# A nanobody interface on Elizabethkingia single-stranded DNA-binding protein

The starting design was a 119-residue nanobody, modelled with its three complementarity-determining regions (CDRs) and part of its framework against the single-stranded DNA-binding protein of Elizabethkingia. All structures and binding effects described here came from computation, not measurement.

Target sequence, possibly a single domain: MEKTNRIYLSGEIIADVDFSCESCAIAWVKLETIDSFVDEAGEEYSTVQDHNLVAVGNIAEIFKNFLLKGMKIQVWGKLAYHSYKEGDKDLRHVSIHVEKVKY

Starting nanobody: QVQLVESGGGLVQAGGSLRLSCAASGSDFSGYPMGWYRQAPGKQRELVAAILSNGTEGYADSVKGRFTISRDNAKNTVYLQMNSLKPGDTAVYYCNLFDFEDDTLKFYWGQGTQVTVSS

Predicted structure:
């Protein structure tokens, strides 16, 4: 078994889907997840995170044509890191390349 | 073959209400995502509301708070309740359904129903 890169998220779309590229369907989606736990004293804590999703092809068409802000979905995919420069700074973005969506 | 039939359109005064229906036939599509689009003359077709298989609803900002999508799975039917109608809501309203299995995406469209809102 070789190295693996697999992600599952269940969350809510929190911004309008951004769809671009006429010759190559690409959709950019912001998905919110909430993780909760209770400590030994019974105190409840939660962590809210926003995830950058990218989808291409048929999955991008589904996001463009049917998925709206506020909808809850499940996604499977892979992490992707993109490095670039902004001025003299080295920056790194992370996104999730969606391979499957359940609605 | 899947057929989608919209009904419930018509002429209504501004501030009024209409309820659109979209019945699916030819197969049981209960649990599939269904949505409502509209197209005004000279404009692109736009998604107005959708309901997913998991029951989640979504609305375009222009109709949020005024329109409500719902589904009756026993009747294989989706509804659009349109309240506080404005002349800008005048359009042909289409229902659609999509099926995405094994990397094959299929869209099914109805014939449309005209909604006209007079001032």
């Amino acid at each position: 078994m070789e190295k693996t890169n697999r992600i599952y998220l269940s969350g809510e779309i929190i911004a309008d889907v951004d769809f671009s590229c006429e010759s190559c369907a690409i959709a950019w989606v912001k998905l919110e997840t909430i993780d909760s736990f209770v400590d030994e004293a019974g105190e409840e804590y939660s962590t809210v995170q926003d995830h950058n999703l990218v989808a291409v092809g048929n999955i991008a068409e589904i996001f463009k044509n049917f998925l709206l802000k506020g909808m809850k979905i499940q996604v499977w995919g892979k992490l992707a890191y993109h490095s670039y420069k902004e001025g003299d700074k080295d920056l790194r973005h992370v996104s999730i390349h969606v391979e499957k969506v359940k609605y | 073959q899947v057929q989608l039939v919209e009904s419930g359109g018509g002429l209504v005064q501004a501030g009024g209400s209409l309820r659109l229906s979209c019945a699916a036939s030819g197969s049981d599509f209960s649990g599939y995502p269904m949505g409502w689009y509209r197209q005004a003359p000279g404009k692109q077709r736009e998604l107005v509301a959708a309901i997913l298989s998991n029951g989640t609803e979504g609305y375009a900002d222009s109709v949020k708070g005024r329109f409500t999508i719902s589904r009756d799975n026993a009747k294989n039917t989706v509804y659009l309740q349109m309240n506080s109608l404005k002349p800008g809501d005048t359009a042909v309203y289409y229902c659609n359904l999509f099926d995405f299995e094994d990397d094959t995406l299929k869209f099914y469209w109805g014939q449309g129903t005209q909604v006209t809102v007079s001032s």

Residues were numbered sequentially along each chain, without an antibody numbering scheme. CDR3 lay along the target helix bearing Asn58, Ile62, Asn65 and Phe66, while CDR2 met the strand at Met71 and Lys72 and the terminal Tyr103. The binder's Pro33, in CDR1, touched target Phe66 and Tyr103, and its framework residues Tyr37 and Leu47 added contacts around the helix end. Each design introduced replacements into the baseline, the best nanobody up to that point, and was compared with it.

## CDR2 and its neighbouring loops

The first design, p.Gly58Ala/p.Tyr59Leu, altered CDR2 residues that both grazed target Leu68, with the glycine also near Met71. Predicted binding was weaker. No reliable pose emerged, and such faint original contacts offered little explanation.

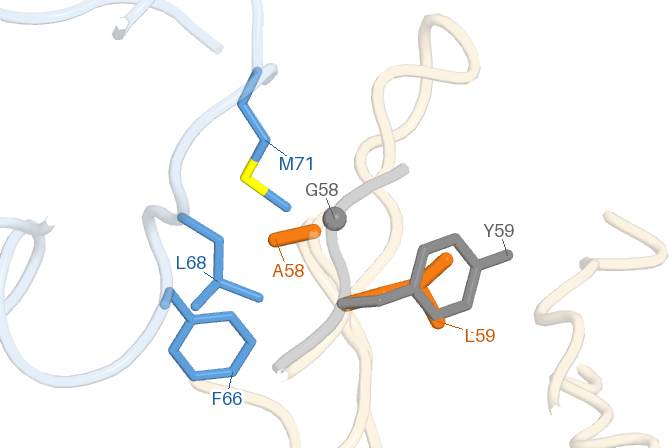
The p.Gly58Ala/p.Tyr59Leu variant overlaid on the earlier pose near target Phe66, Leu68 and Met71, with old side chains gray, new ones orange and target residues blue. Throughout, dashed lines are the polar contacts of just the one model drawn; the text counts only contacts that most of the models share.

In p.Leu52Ile/p.Thr56Ile/p.Phe98Gly, the leucine had packed against target Leu67, Met71 and Tyr103, the threonine against Met71 and Lys72, and the phenylalanine against Ile62, Phe66 and Tyr103. The calculation disfavored this design. Its position was uncertain; glycine may have left a hydrophobic gap, although the three effects could not be separated.

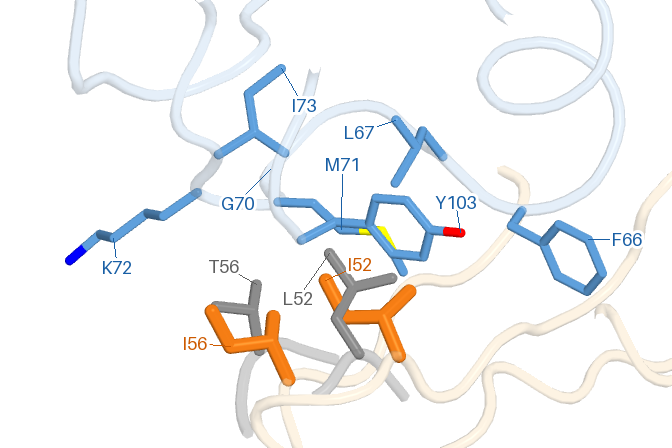
The p.Leu52Ile/p.Thr56Ile replacements beside target Leu67, Met71, Lys72 and Tyr103.

The design p.Met34Leu/p.Asn54Ser/p.Phe100Val touched every CDR. On the target, the methionine had brushed Phe66, the asparagine had hydrogen-bonded to the Lys72 backbone and packed on Tyr103, and the phenylalanine had covered Asn58, Ile59 and Ile62. Predicted affinity decreased. The complex could not be modelled confidently, so lost packing from the smaller side chains remained only a possible cause.

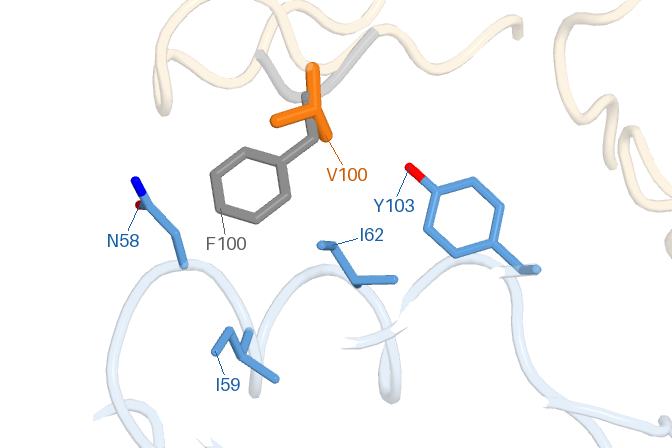
The p.Phe100Val replacement with target Asn58, Ile59, Ile62 and Tyr103.

Next, p.Asn54Tyr/p.Phe98Met/p.Asp103His replaced the same asparagine, the phenylalanine lying on target Ile62, Phe66 and Tyr103, and an aspartate whose backbone bonded to target Asn58. The result was expected to be a weaker binder. With no dependable pose, crowding by the new tyrosine could be suspected but not shown.

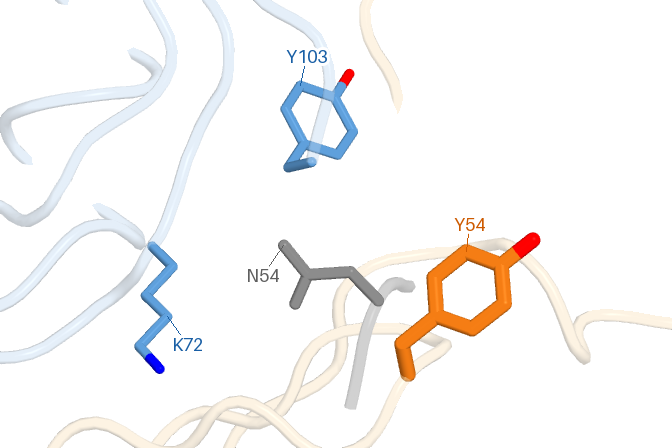
The p.Asn54Tyr replacement near target Lys72 and Tyr103, with the variant superposed on the earlier pose.

On its own, p.Leu52Ile changed the side chain nestled among target Leu67, Met71 and Tyr103. The modelled interaction got weaker, and the pose was again uncertain. Because these residues are isomers, the site probably required leucine's shape as well as its hydrophobicity. This replacement may also have contributed to the earlier decline with p.Leu52Ile/p.Thr56Ile/p.Phe98Gly.

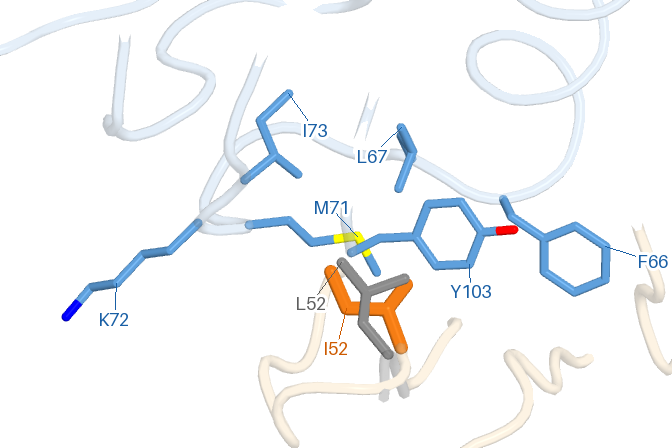
The p.Leu52Ile replacement among target Phe66, Leu67, Met71, Ile73 and Tyr103.

## The surface around target Phe66 and Tyr103

The design p.Ser53Pro/p.Phe98Leu/p.Phe100Ile removed a serine that bonded to the target Tyr103 backbone, together with the two phenylalanines that shared target Ile62. It was favored by the calculation and became the baseline. Binder Pro53 now packed on target Tyr103, Leu98 on target Ile62 and Phe66, and Ala50 on target Phe66, while binder Ile100 made only glancing contact. Proline may have stiffened CDR2, and the slimmer side chains may have allowed closer seating, but no single replacement could be credited.

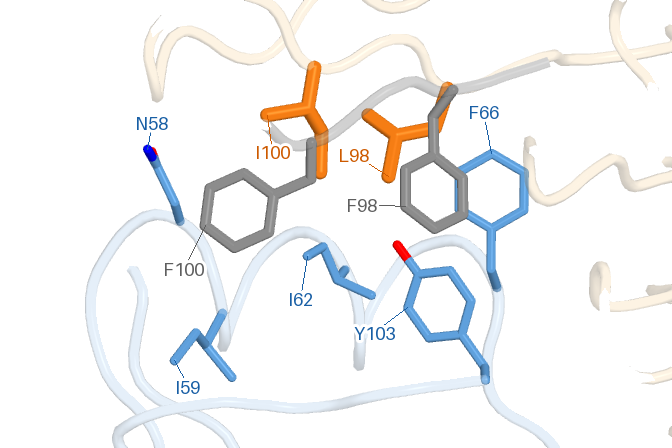
The p.Phe98Leu/p.Phe100Ile replacements against target Asn58, Ile59, Ile62, Phe66 and Tyr103.

In p.Pro53Phe/p.Asn96Gly/p.Asp103Glu, the original residues had contacted target Tyr103, Phe66 and the side chain or backbone of Asn58, respectively. Predicted binding was much weaker. No trustworthy pose was obtained, although exchanging proline and introducing glycine could both have loosened the loops.

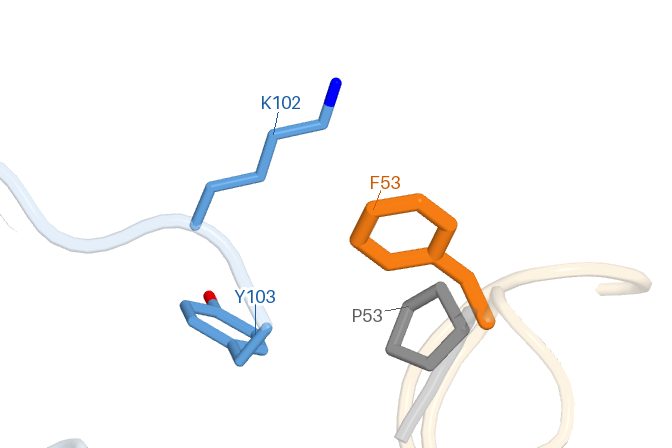
The p.Pro53Phe replacement next to target Lys102 and Tyr103.

The single replacement p.Pro33Leu addressed the CDR1 residue that spanned target Phe66 and Tyr103. Predicted affinity increased greatly, and this design became the baseline. Leucine kept both aromatic partners, and binder Ile100 now packed against target Ile62 and Tyr103. The longer hydrophobic side chain probably filled the space by the two rings more completely.

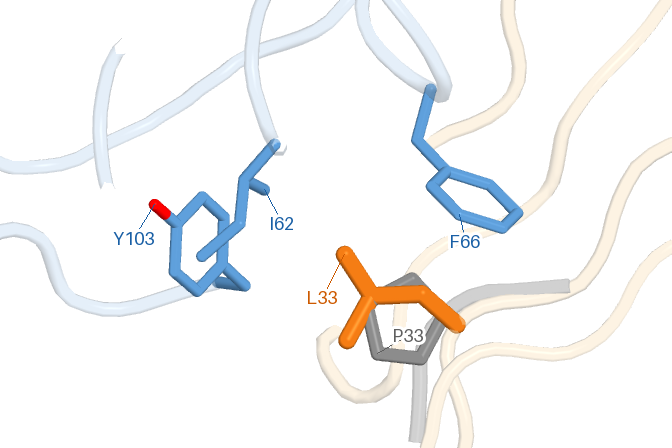
The p.Pro33Leu replacement with target Ile62, Phe66 and Tyr103.

The design p.Leu52Val/p.Asn54Leu/p.Asn96Tyr replaced the leucine on target Leu67, Met71 and Tyr103, an asparagine bonded to the target backbone at Lys72 and Tyr103, and another resting on target Phe66. The calculation strongly disfavored it and gave no reliable pose. Shortening the leucine, removing a polar side chain and adding bulk beside target Phe66 were all plausible causes.

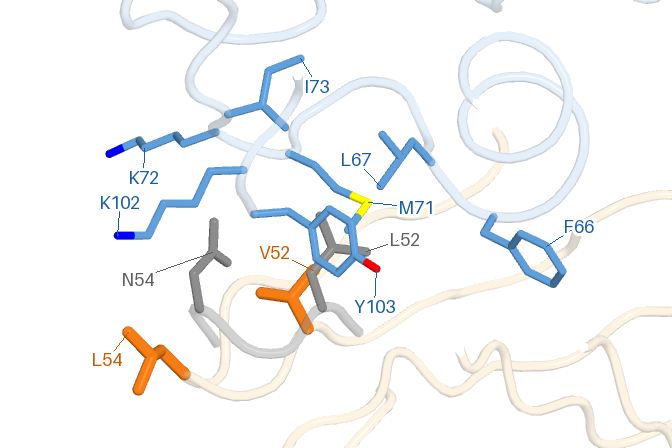
The p.Leu52Val/p.Asn54Leu replacements near target Leu67, Met71, Lys72 and Tyr103.

With p.Leu98Trp, a large aromatic residue succeeded the leucine on target Ile62 and Phe66. The modelled interaction got weaker. Tryptophan retained both partners and reached target Glu61, but binder Thr56 stopped packing on target Met71, as did binder Ile100 on target Ile62. Its bulk apparently disturbed the fit elsewhere.

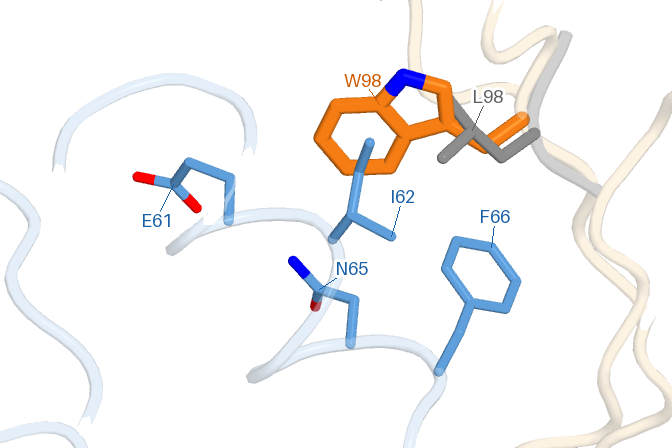
The p.Leu98Trp replacement beside target Glu61, Ile62, Asn65 and Phe66.

## The target strand and the helix flank

In p.Thr56Ser/p.Glu57Ala, the threonine had packed on target Met71 and Lys72 and bonded to the latter's backbone, whereas the glutamate had skimmed target Gly70 and Met71. The design was expected to be a stronger binder, and both replacements were carried forward. Serine preserved the hydrogen bond and the contact with target Met71, and alanine lay loosely near target Lys69, Gly70 and Met71. Smaller side chains may have eased the approach to the strand, though the contacts did not establish why.

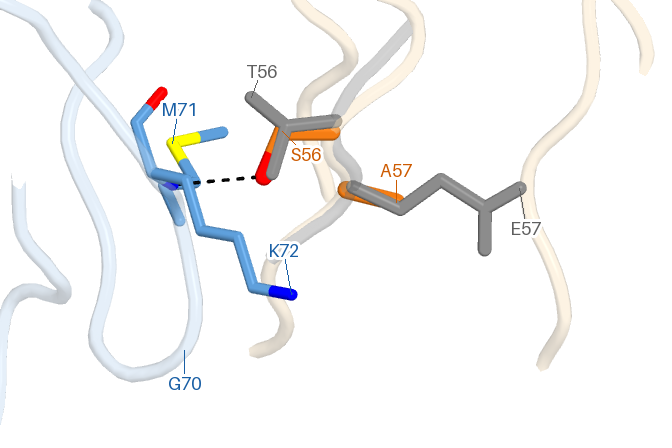
The p.Thr56Ser/p.Glu57Ala replacements along target Gly70, Met71 and Lys72.

The pair p.Ile51Tyr/p.Asp103Tyr replaced an isoleucine at the fringe of target Met71 and the aspartate whose backbone bonded to target Asn58. Predicted affinity decreased. Both contacts persisted; binder Leu105 gained target Glu61, while binder Ile100 lost its packing on target Ile62. Neither ring added packing of its own, and the cause of the decline was unclear.

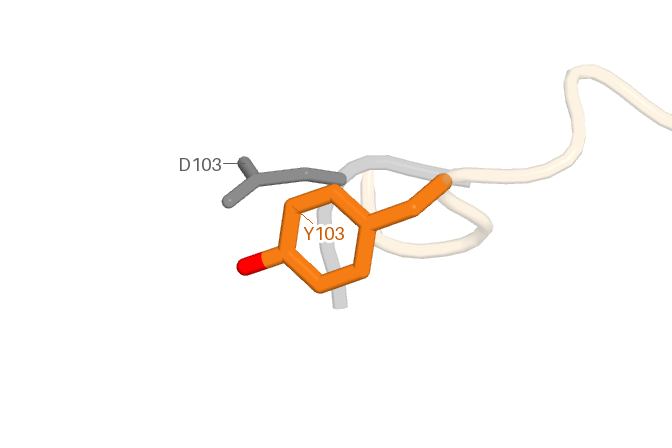
The p.Asp103Tyr replacement, with no target residue near enough to be drawn.

The replacement p.Leu98Thr returned to the leucine covering target Ile62 and Phe66. It was disfavored by the calculation. Threonine kept only target Phe66, and binder Ile100 also ceased packing on target Ile62, despite new contacts from binder Tyr37 and Phe107 to target Asn65 and Glu61, respectively. Taken with the tryptophan result, this suggested a site suited to a medium-sized hydrophobic side chain.

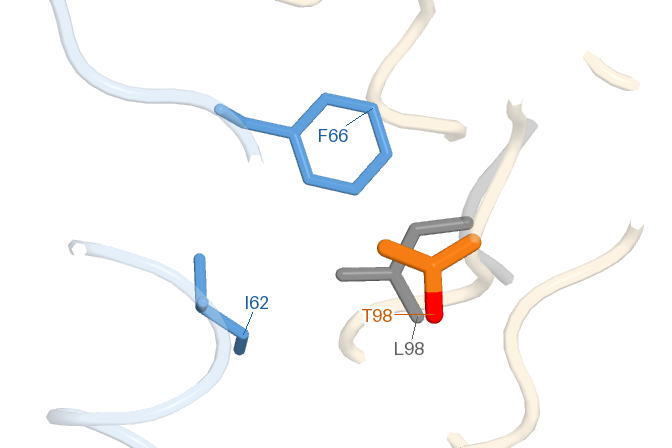
The p.Leu98Thr replacement with target Ile62 and Phe66.

## The hydrophobic centre and its polar rim

In p.Leu33Ile/p.Leu97Ser, the first leucine had packed on target Phe66 and Tyr103, and the second had only brushed Phe66. Predicted binding was essentially unchanged, and the baseline was retained. Isoleucine held both aromatic contacts and serine stayed peripheral, suggesting some tolerance at these positions. Binder Leu105 gained target Glu61, while binder Leu52 and Ile100 lost packing on target Leu67 and Ile62, respectively, so those losses did not always carry a net cost.

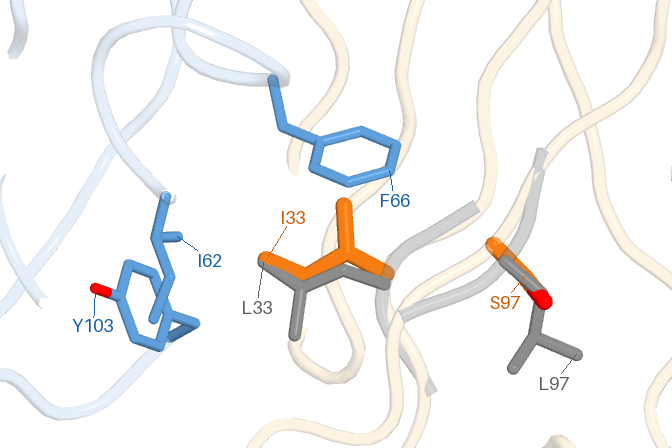
The p.Leu33Ile/p.Leu97Ser replacements near target Ile62, Phe66 and Tyr103.

The design p.Leu52Met/p.Leu105Glu exchanged one leucine on target Leu67, Met71 and Tyr103 and another on target Asn58 and Ile62. The modelled interaction got far weaker. Methionine traded target Leu67 for Ile73, and binder Ala50 gained target Met71. Glutamate kept only target Asn58, while binder Ile100 lost target Ile62 and the backbone bond from binder Asp103 disappeared. A charge beside the hydrophobic helix face may have displaced CDR3, although methionine could have shared the cost.

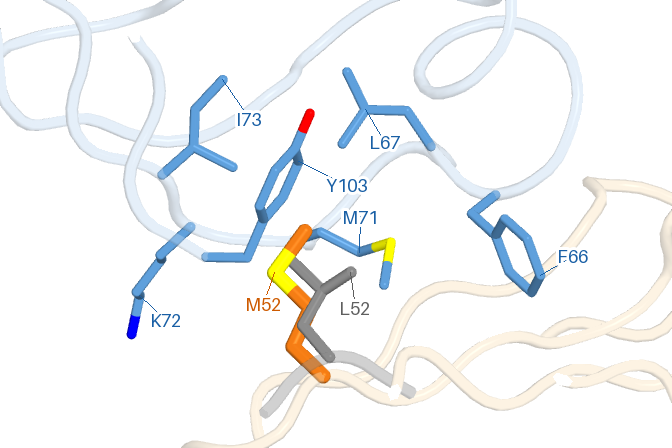
The p.Leu52Met replacement among target Leu67, Met71, Ile73 and Tyr103.

Alone, p.Asn54Ser shortened the residue that bonded to the target Lys72 and Tyr103 backbones and packed on Tyr103. Predicted affinity stayed about the same, so asparagine was kept. Serine retained the backbone-to-backbone bond and made another to the target Tyr103 backbone. This perhaps offset the loss of the Lys72 bond and of some packing, including that of binder Ser56 on target Met71.

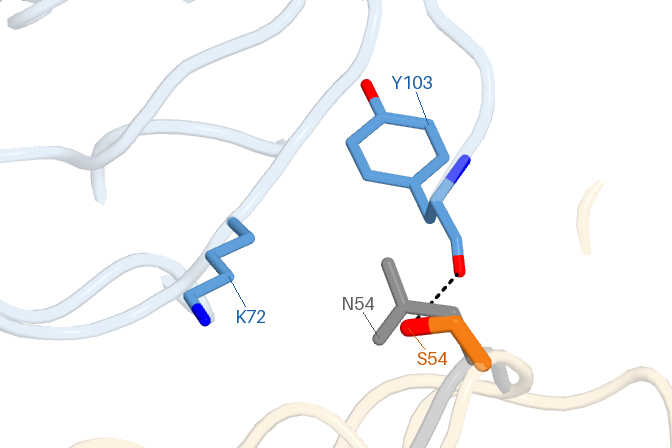
The p.Asn54Ser replacement beside target Lys72 and Tyr103.

In p.Leu52Val/p.Leu98Phe/p.Phe107Met, the original side chains had lain, in order, on target Leu67, Met71 and Tyr103, on Ile62 and Phe66, and on Asn65 and Phe66. The design was expected to be a much weaker binder. Phenylalanine and methionine kept their partners, but valine no longer reached target Leu67. Binder Asp103 lost its bond to target Asn58 and binder Leu105 its packing on target Ile62, suggesting that the combination had unsettled CDR3 too.

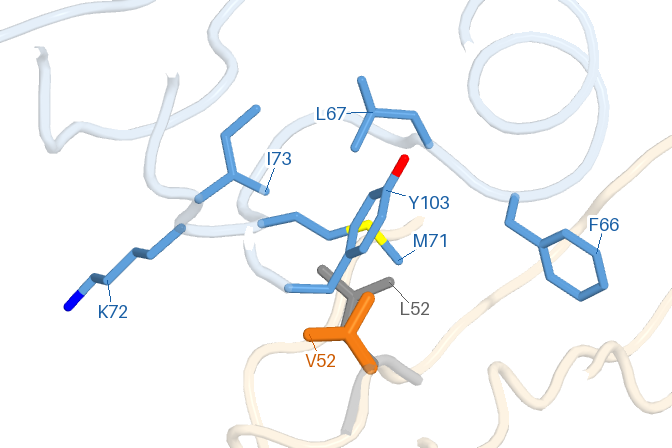
The p.Leu52Val replacement with target Phe66, Leu67, Met71 and Tyr103.

## The interface as a whole

The best design carried p.Pro33Leu/p.Ser53Pro/p.Thr56Ser/p.Glu57Ala/p.Phe98Leu/p.Phe100Ile. Its interface was modelled confidently, and its predicted binding was far stronger than that of the starting nanobody.

Final sequence: QVQLVESGGGLVQAGGSLRLSCAASGSDFSGYLMGWYRQAPGKQRELVAAILPNGSAGYADSVKGRFTISRDNAKNTVYLQMNSLKPGDTAVYYCNLLDIEDDTLKFYWGQGTQVTVSS

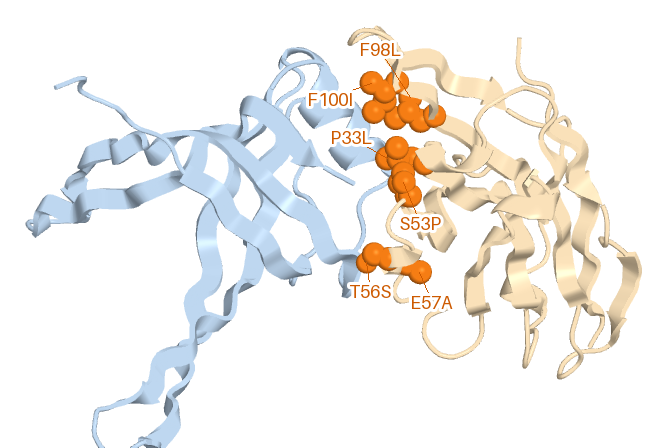
The whole final complex, with the target pale blue, the binder pale orange and side chains differing from the start as orange spheres.

The predictions favored close aliphatic packing over target Ile62, Phe66, Met71 and Tyr103. In the binder, leucine at 33 gave the clearest gain, with isoleucine apparently tolerated. Leucine also suited 52 and 98, supported by Pro53 and Ile100, which arrived together with Leu98. Binder Leu47, Leu105 and Phe107 completed the hydrophobic cover.

At the rim, the calculations favored small polar residues able to bond to the target backbone: asparagine or serine at binder 54, and serine at 56 accompanied by alanine at 57. The best model also retained hydrogen bonds from binder Tyr37 to target Asn65 and from the binder Asp103 backbone to target Asn58. Binder Asp61 formed a salt bridge with target Lys69, despite lying near the like-charged Asp16.

The predictions argued against replacing binder Leu52, even with its isomer, and against either bulky tryptophan or small, polar threonine at 98. Less certainly, because they were tested only in combination, they discouraged a charge at binder 105, glycine at 96 or 98, and large side chains at 53 or 54.